Replacements in a minibinder against plastocyanin

The target is chloroplastic plastocyanin from green plants: MKATLRAPASRASAVRPVASLKAAAQRVASVAGVSVASLALTLAAHADATVKLGADSGALEFVPKTLTIKSGETVNFVNNAGFPHNIVFDEDAIPSGVNADAISRDDYLNAPGETYSVKLTAAGEYGYYCEPHQGAGMVGKIIVQ

The starting design is a 76-residue minibinder: SPRRRMQLDLAKAFYDAVSDENGNLSREDFERFAAEFGEMLEDLRRNDPDYDFSDRDIEFLLLAFEAYYIKALLRQ

The two are predicted to dock like this:
């Protein structure tokens, strides 16, 4: 019946979807033998570094402009202001032996919240830029220790 | 790359030609000149064999043109 296609998600569960989700979460935790606190601590221990594509003002910038991370950490480039941005690493400004094309994101991130994630292992400095916005000063650096 | 450098120079040259001495442009004029820039780029692609712009090149050029407007807008 096409009317059931329009039913709210809560009606699909018929009663108290919140209680059902909570019970399901508790059962998964019990079976796995992992407490919610342990899972949260594990996720916090692997927290990633973030670079915003565009300042809160809308300025065409990477925020922060310079980021320092440990070897093997992940950088999340998150479109903040919703302008199209890409991330191109300068092959002349990255550690020897690193493939600029392999770590670059040539395709634009267009929507707020759109993310490109990259793991950087080789220690050194990584210069990068937004290709169409580099003339306006949109350049950044990551220092991997 | 030399190709992207030429494209950036083209976008800047057009922006400088249509903006005032401080690089400022009203929102209305920006919208009009962005459209005119787009039409110029299509005309170049259609009529000049030295300008073999792909769709991605056109998108790049329009974004580079907009970048100078955004920079000037947020400076004020």
């Amino acid at each position: 019946m096409k009317a059931t296609l329009r039913a709210p998600a809560s009606r699909a569960s018929a009663v108290r979807p919140v209680a059902s989700l909570k019970a399901a979460a508790q059962r998964v935790a019990s079976v796995a033998g992992v407490s919610v606190a342990s899972l949260a601590l594990t996720l916090a221990a692997h927290a990633d570094a973030t670079v915003k594509l565009g300042a809160d003002s809308g300025a065409l910038e990477f925020v922060p402009k310079t980021l320092t991370i440990k070897s093997g950490e992940t950088v999340n480039f998150v479109n903040n202001a919703g302008f199209p941005h890409n991330i191109v690493f300068d092959e002349d400004a990255i550690p020897s032996g690193v493939n600029a094309d392999a770590i670059s994101r040539d395709d634009y991130l267009n929507a707020p919240g759109e993310t490109y994630s990259v793991k950087l292992t080789a220690a050194g400095e990584y210069g990068y830029y937004c290709e169409p916005h580099q003339g306006a000063g949109m350049v950044g650096k990551i220092i991997v220790q | 790359s030399p190709r992207r450098r030429m494209q950036l120079d083209l976008a800047k040259a057009f922006y400088d030609a249509v903006s005032d001495e401080n690089g400022n442009l009203s929102r209305e004029d920006f919208e009009r000149f962005a459209a005119e820039f787009g039409e110029m780029l299509e005309d170049l692609r259609r009529n000049d064999p030295d300008y073999d712009f792909s769709d991605r090149d056109i998108e790049f050029l329009l974004l580079a043109f907009e970048a100078y407007y955004i920079k000037a807008l947020l400076r004020q």

Every structure and every change in binding described here is a prediction, not a measurement.

F60L yields a binder predicted to grip the target more firmly than the start. In the binder's third helix, Leu60 lies against the target's Glu131 and Pro132, just as Phe60 did. The pose shifts, bringing binder Arg56 against target Tyr108 and taking binder Ile70 off target Phe83. The smaller side chain may let the helix settle more comfortably. This mutant becomes the running best.

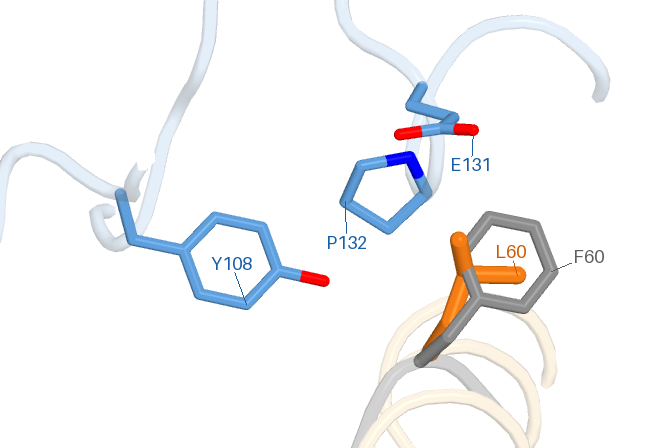
F60L beside target Tyr108, Glu131 and Pro132, with the old side chain gray, the new one orange and the target's residues blue. In every panel, a dashed line is a polar contact in that particular model; some don't hold up in repeat predictions, and the text doesn't count them.

For L8I, Y68L, I70E and L74D together, the computed verdict is little change. The binder nevertheless sits quite differently. Its Ile8 trades the target's Gln134 for Asn76 and Thr115, and its Leu68 trades Gly135 for Leu43 and Ala47. The new carboxylates at 70 and 74 find almost nothing to touch, perhaps because charge suits the original, largely nonpolar patch poorly. The running best stays.

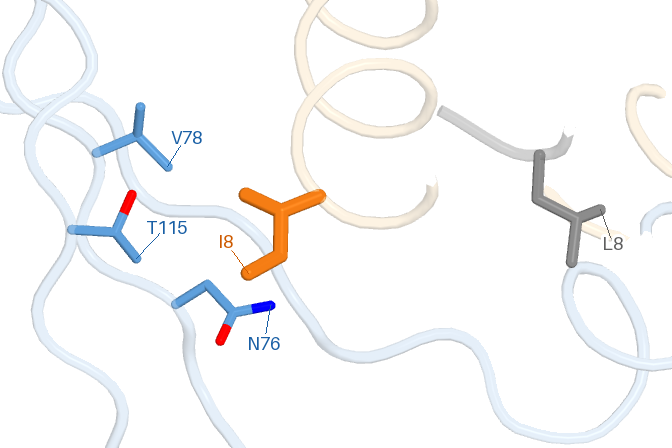
L8I near target Asn76, Val78 and Thr115, with the old binder laid onto the new pose.

Q7V appears, in the prediction, to impair binding and is set aside. Neither side chain at this first-helix position holds a steady contact with the target. Elsewhere, binder Arg56 gains a salt bridge to target Asp106 and Ile70 regains Phe83, while binder Leu8 and Leu74 lose Gln134 and Gly58, respectively. These mixed changes offer no clear explanation.

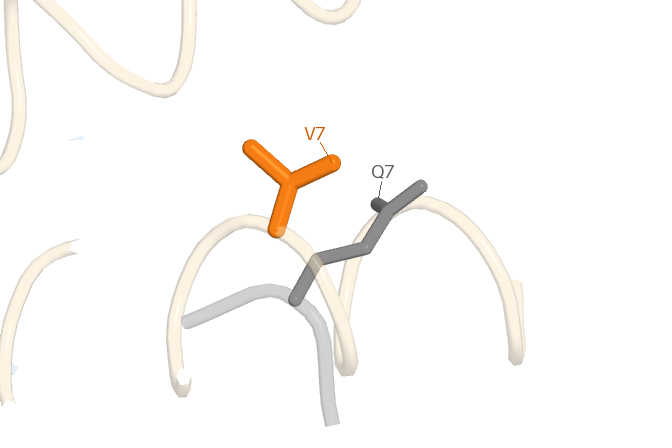
Q7V, with no target residue close enough to draw.

According to the prediction, the mutant with F33Y, E39R, L61G and A67S binds better than the running best, and takes its place. Only position 67 touches the target, with serine meeting His133 as alanine did. As the pose shifts, binder Ile70 recovers target Phe83 and binder Leu8 slips off Gln134. No single replacement can be credited.

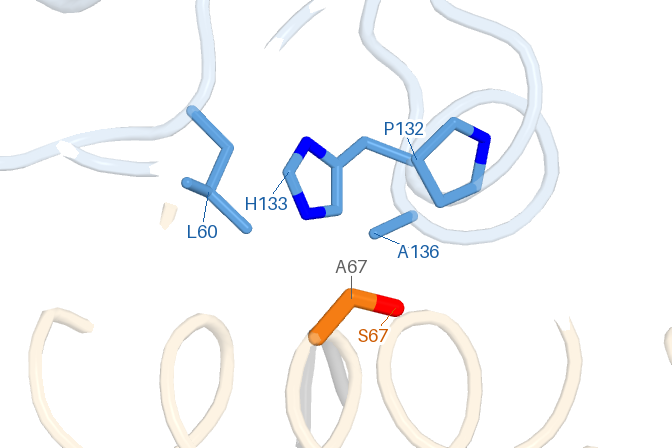
A67S among target Leu60, Pro132, His133 and Ala136.

Y68L seems to hurt predicted binding badly and is dropped. The binder's Tyr68 rests on target Gly135, whereas leucine hardly reaches it and the pose moves. Glycine leaves its backbone exposed, and a broad ring probably covers that surface better than a shorter, branched side chain.

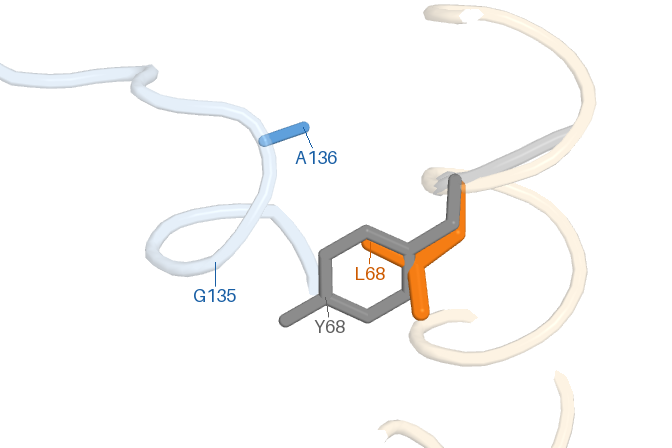
Y68L beside target Gly135 and Ala136.

P2Q with S67R yields a binder expected to grip far less firmly than the running best, with no reliable placement on the target. Binder Pro2 had been touching target Tyr129, and binder Ser67 touching His133. Arginine may be too large for a spot that accepts alanine and serine, although the lost proline could also matter.

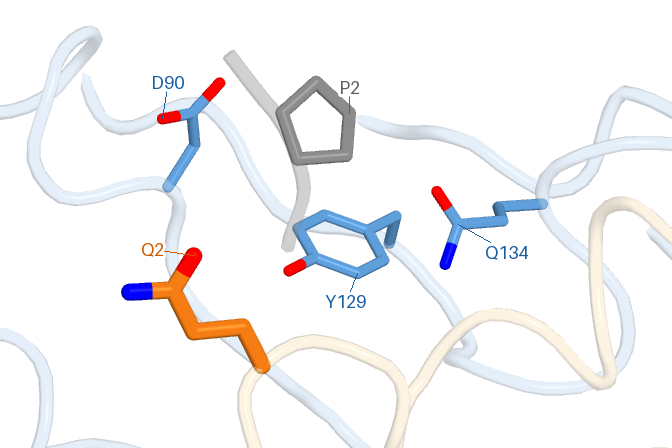
P2Q near target Asp90, Tyr129 and Gln134, with the mutant laid onto the earlier pose.

The computed verdict on L60Y, K71H, L74M and Q76K is strongly detrimental, and the binding position becomes uncertain. Tyrosine puts a ring back at binder position 60, which faced target Glu131 and Pro132. Histidine lacks the reach of Lys71, which hydrogen-bonded to the backbone of target Ala136. Either could contribute, as could the replacements near the binder's C-terminus.

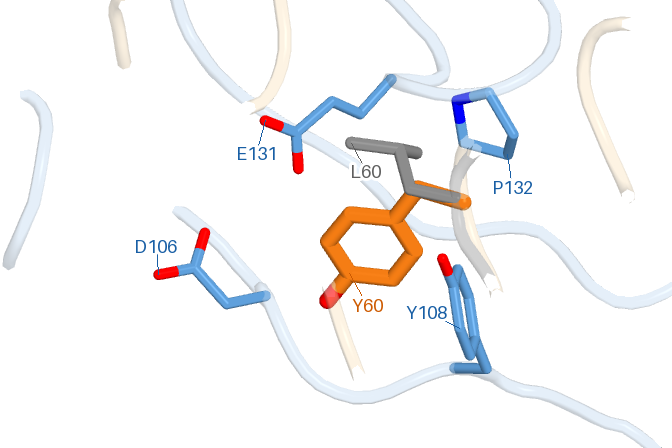
L60Y near target Asp106, Tyr108, Glu131 and Pro132, with the mutant laid onto the earlier pose.

S1D with P2F appears to impair modelled binding. The backbone of binder Ser1 had hydrogen-bonded to target Asp90 and Asp92, with Pro2 against Tyr129. Neither new residue keeps a steady contact, and an aspartate would plausibly be repelled by those acids. In the shifted pose, binder Arg4 meets target Glu131 and Leu8 meets Gln134, evidently without making up the loss.

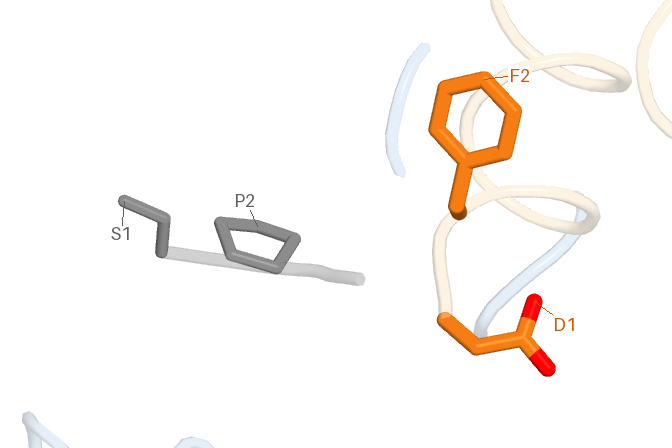
S1D and P2F, with the old binder laid onto the new pose and no target residue close enough to draw.

According to the prediction, the L8M, E59K, L63F and L74A mutant binds far worse than the running best, and no dependable pose emerges. Binder Leu63 had nestled among target Pro84, Tyr108 and Pro132, where phenylalanine may be too bulky. The mutant also reverses the binder's charge beside target Tyr108 and trims the side chain facing Gly58 and Ala59, so the blame cannot be assigned.

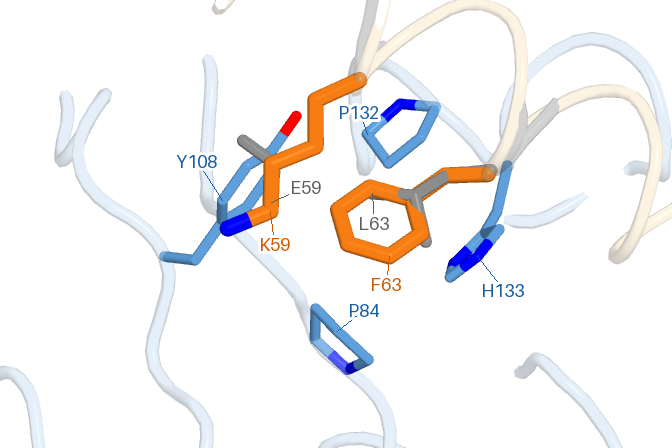
L63F and E59K near target Pro84, Tyr108, Pro132 and His133, with the mutant laid onto the earlier pose.

S1M, P2Y, L8S and K71I together seem to hurt predicted binding severely, leaving the pose unresolved. They alter the binder's N-terminal tip, which had engaged target Asp90, Asp92 and Tyr129, and its Leu8, which only grazed the target. Isoleucine at 71 also has no amine to offer the backbone of target Ala136. Several of these may add up.

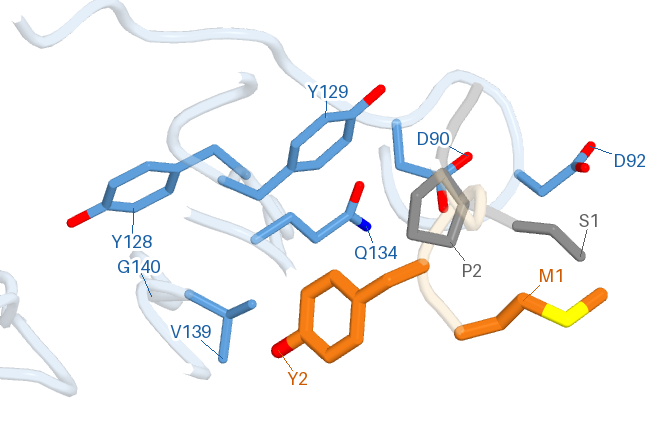
P2Y and S1M near target Asp90, Asp92, Tyr129 and Gln134.

P2R, D43E, K71E and L74A yield a binder predicted to grip much less firmly than the running best. Binder Arg2 still meets target Tyr129, and position 43 stays out of contact. In the shifted pose, binder Glu71 touches target Ala136 but loses the hydrogen bond, as expected of a carboxylate facing a backbone carbonyl. Binder Ala74 no longer reaches Gly58 or Ala59. These losses in the third helix are the likeliest causes.

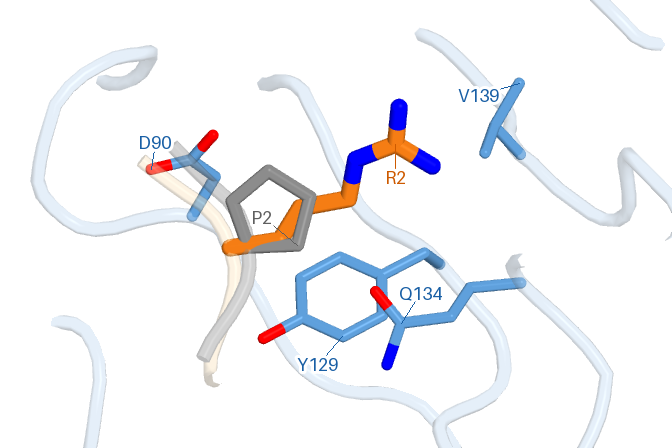
P2R near target Asp90, Tyr129, Gln134 and Val139.

For R3K, Y68L, L74R and Q76M, the computed verdict is again strongly detrimental, with no trustworthy pose. Y68L was very costly alone and may be enough to explain it. The mutant also replaces binder Arg3, which formed salt bridges to target Asp106 and Glu131, and puts a long, charged side chain where Leu74 met target Gly58 and Ala59.

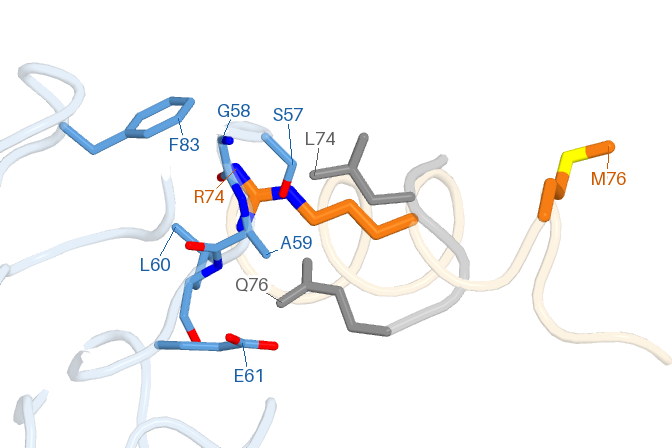
L74R and Q76M near target Gly58, Ala59, Leu60 and Phe83, with the mutant laid onto the earlier pose.

E59R with K71M appears to impair predicted binding. Binder Arg59 stays against target Tyr108 and adds a hydrogen bond to Asn110, while binder Leu8 returns to Gln134 as the pose shifts. Methionine at 71 keeps contact with target Ala136 but cannot donate lysine's hydrogen bond. That loss may outweigh the gains, though the charge reversal at 59 could also cost something.

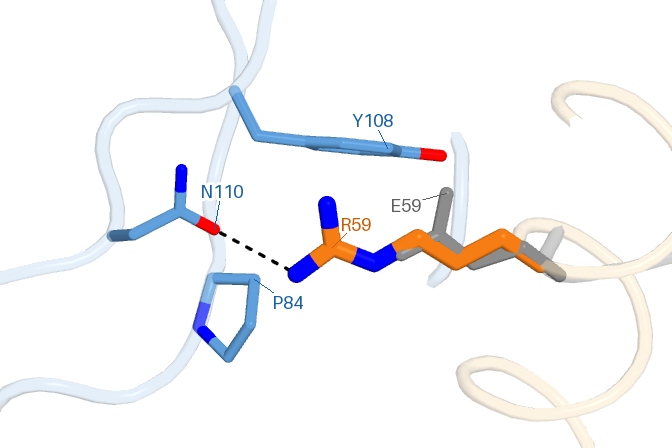
E59R beside target Pro84, Tyr108 and Asn110.

According to the prediction, the R3K, R5E, A35S and E59Q mutant binds worse than the running best. Binder Gln59 keeps its contact with target Tyr108, and position 35 remains off the interface. In the first helix, however, Lys3 loses arginine's salt bridges to target Asp106 and Glu131 and a backbone hydrogen bond to Tyr129, while Glu5 loses the bridge to Glu131. The pose moves, plausibly because this acidic patch has lost its positive partners.

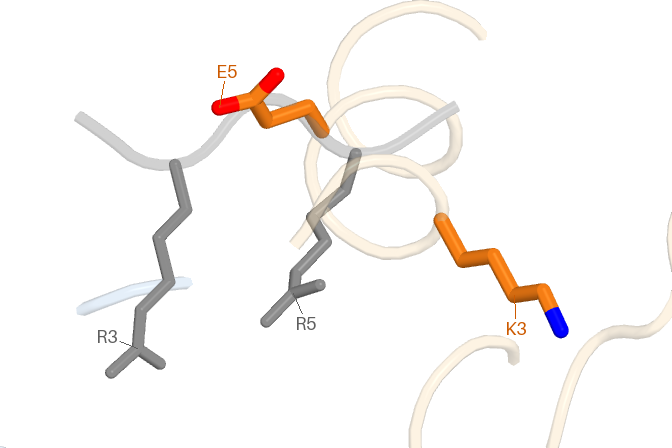
R3K and R5E, with the old binder laid onto the new pose and no target residue close enough to draw.

Q7V with L74T seems to help predicted binding, and this mutant becomes the running best. Binder Val7 still has no steady target contact, while Thr74 keeps target Ala59 and gives up Gly58 as the pose shifts. Since Q7V alone was unfavorable, it is tempting to credit the compact threonine. That test used an earlier design, however, and L74T is never tried alone.

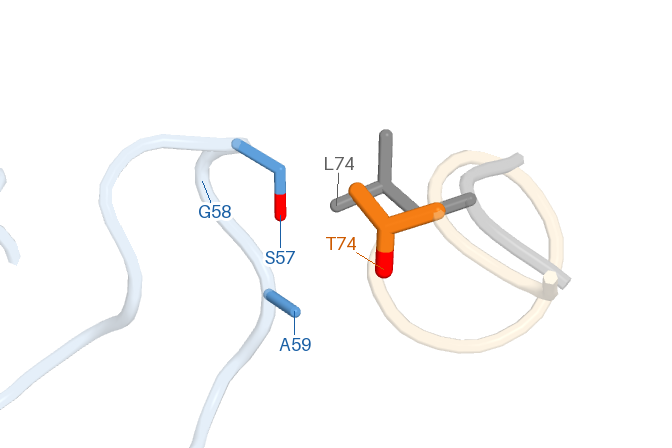
L74T beside target Ser57, Gly58 and Ala59.

L60F yields a binder predicted to grip less firmly than the running best, so leucine stays. The restored ring still touches target Glu131 and Pro132, and binder Leu8 regains Gln134. But binder Arg56 loses its salt bridge to target Asp106 and its hydrogen bonds to Tyr108 and the Asp106 backbone. This agrees with the first mutant and suggests that extra bulk at 60 hinders the arginine one helical turn away.

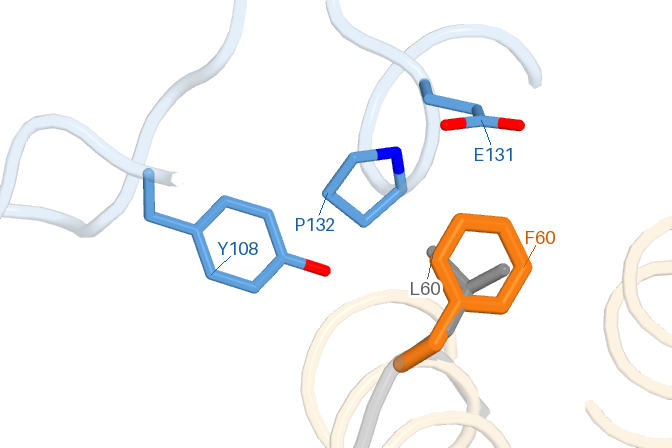
L60F beside target Tyr108, Glu131 and Pro132.

The computed verdict on L8F, R56L, L63F and A64L is strongly detrimental, and the binder cannot be placed with confidence. Leucine at 56 can make none of arginine's polar bonds to target Asp106, Tyr108 and Glu131. The other replacements all add bulk near target Pro132, so crowding may compound that loss.

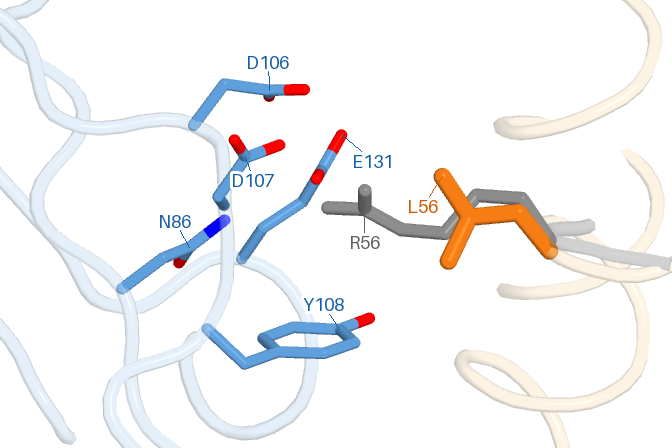
R56L near target Asp106, Tyr108 and Glu131, with the mutant laid onto the earlier pose.

The best design overall carries Q7V, F33Y, E39R, F60L, L61G, A67S and L74T. It is predicted to bind far better than the start, through a confidently modelled interface.

Its sequence is: SPRRRMVLDLAKAFYDAVSDENGNLSREDFERYAAEFGRMLEDLRRNDPDYDFSDRDIELGLLAFESYYIKALTRQ

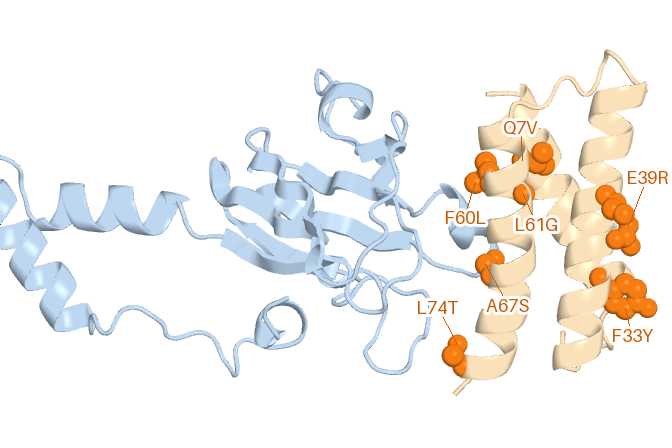
The final complex, with the target pale blue, the binder pale orange and the side chains that differ from the start as orange spheres.

The predictions favor a binder that lays its third helix along the target and meets the acidic Asp106 and Glu131 with arginines, here Arg4 and Arg56. The middle of that helix appears to want moderately sized nonpolar side chains: leucine at 60 against target Glu131 and Pro132, and leucine at 63 among Pro84, Tyr108 and Pro132. Binder Glu59 also leans on Tyr108.

Further along, the favored design has a small residue at 67 against target His133, a tyrosine at 68 over Gly135, and a lysine at 71 that can reach Ala136. Binder Ile70 covers the target's Leu60 and Phe83, and Thr74 meets its Ala59.

The clearest things to avoid at the interface, from single replacements, are phenylalanine at binder position 60 and leucine at 68. Combined mutants argue more tentatively against bulk at 63 and 67, losing Arg56 or Lys71, and putting acidic residues near the binder's N-terminus.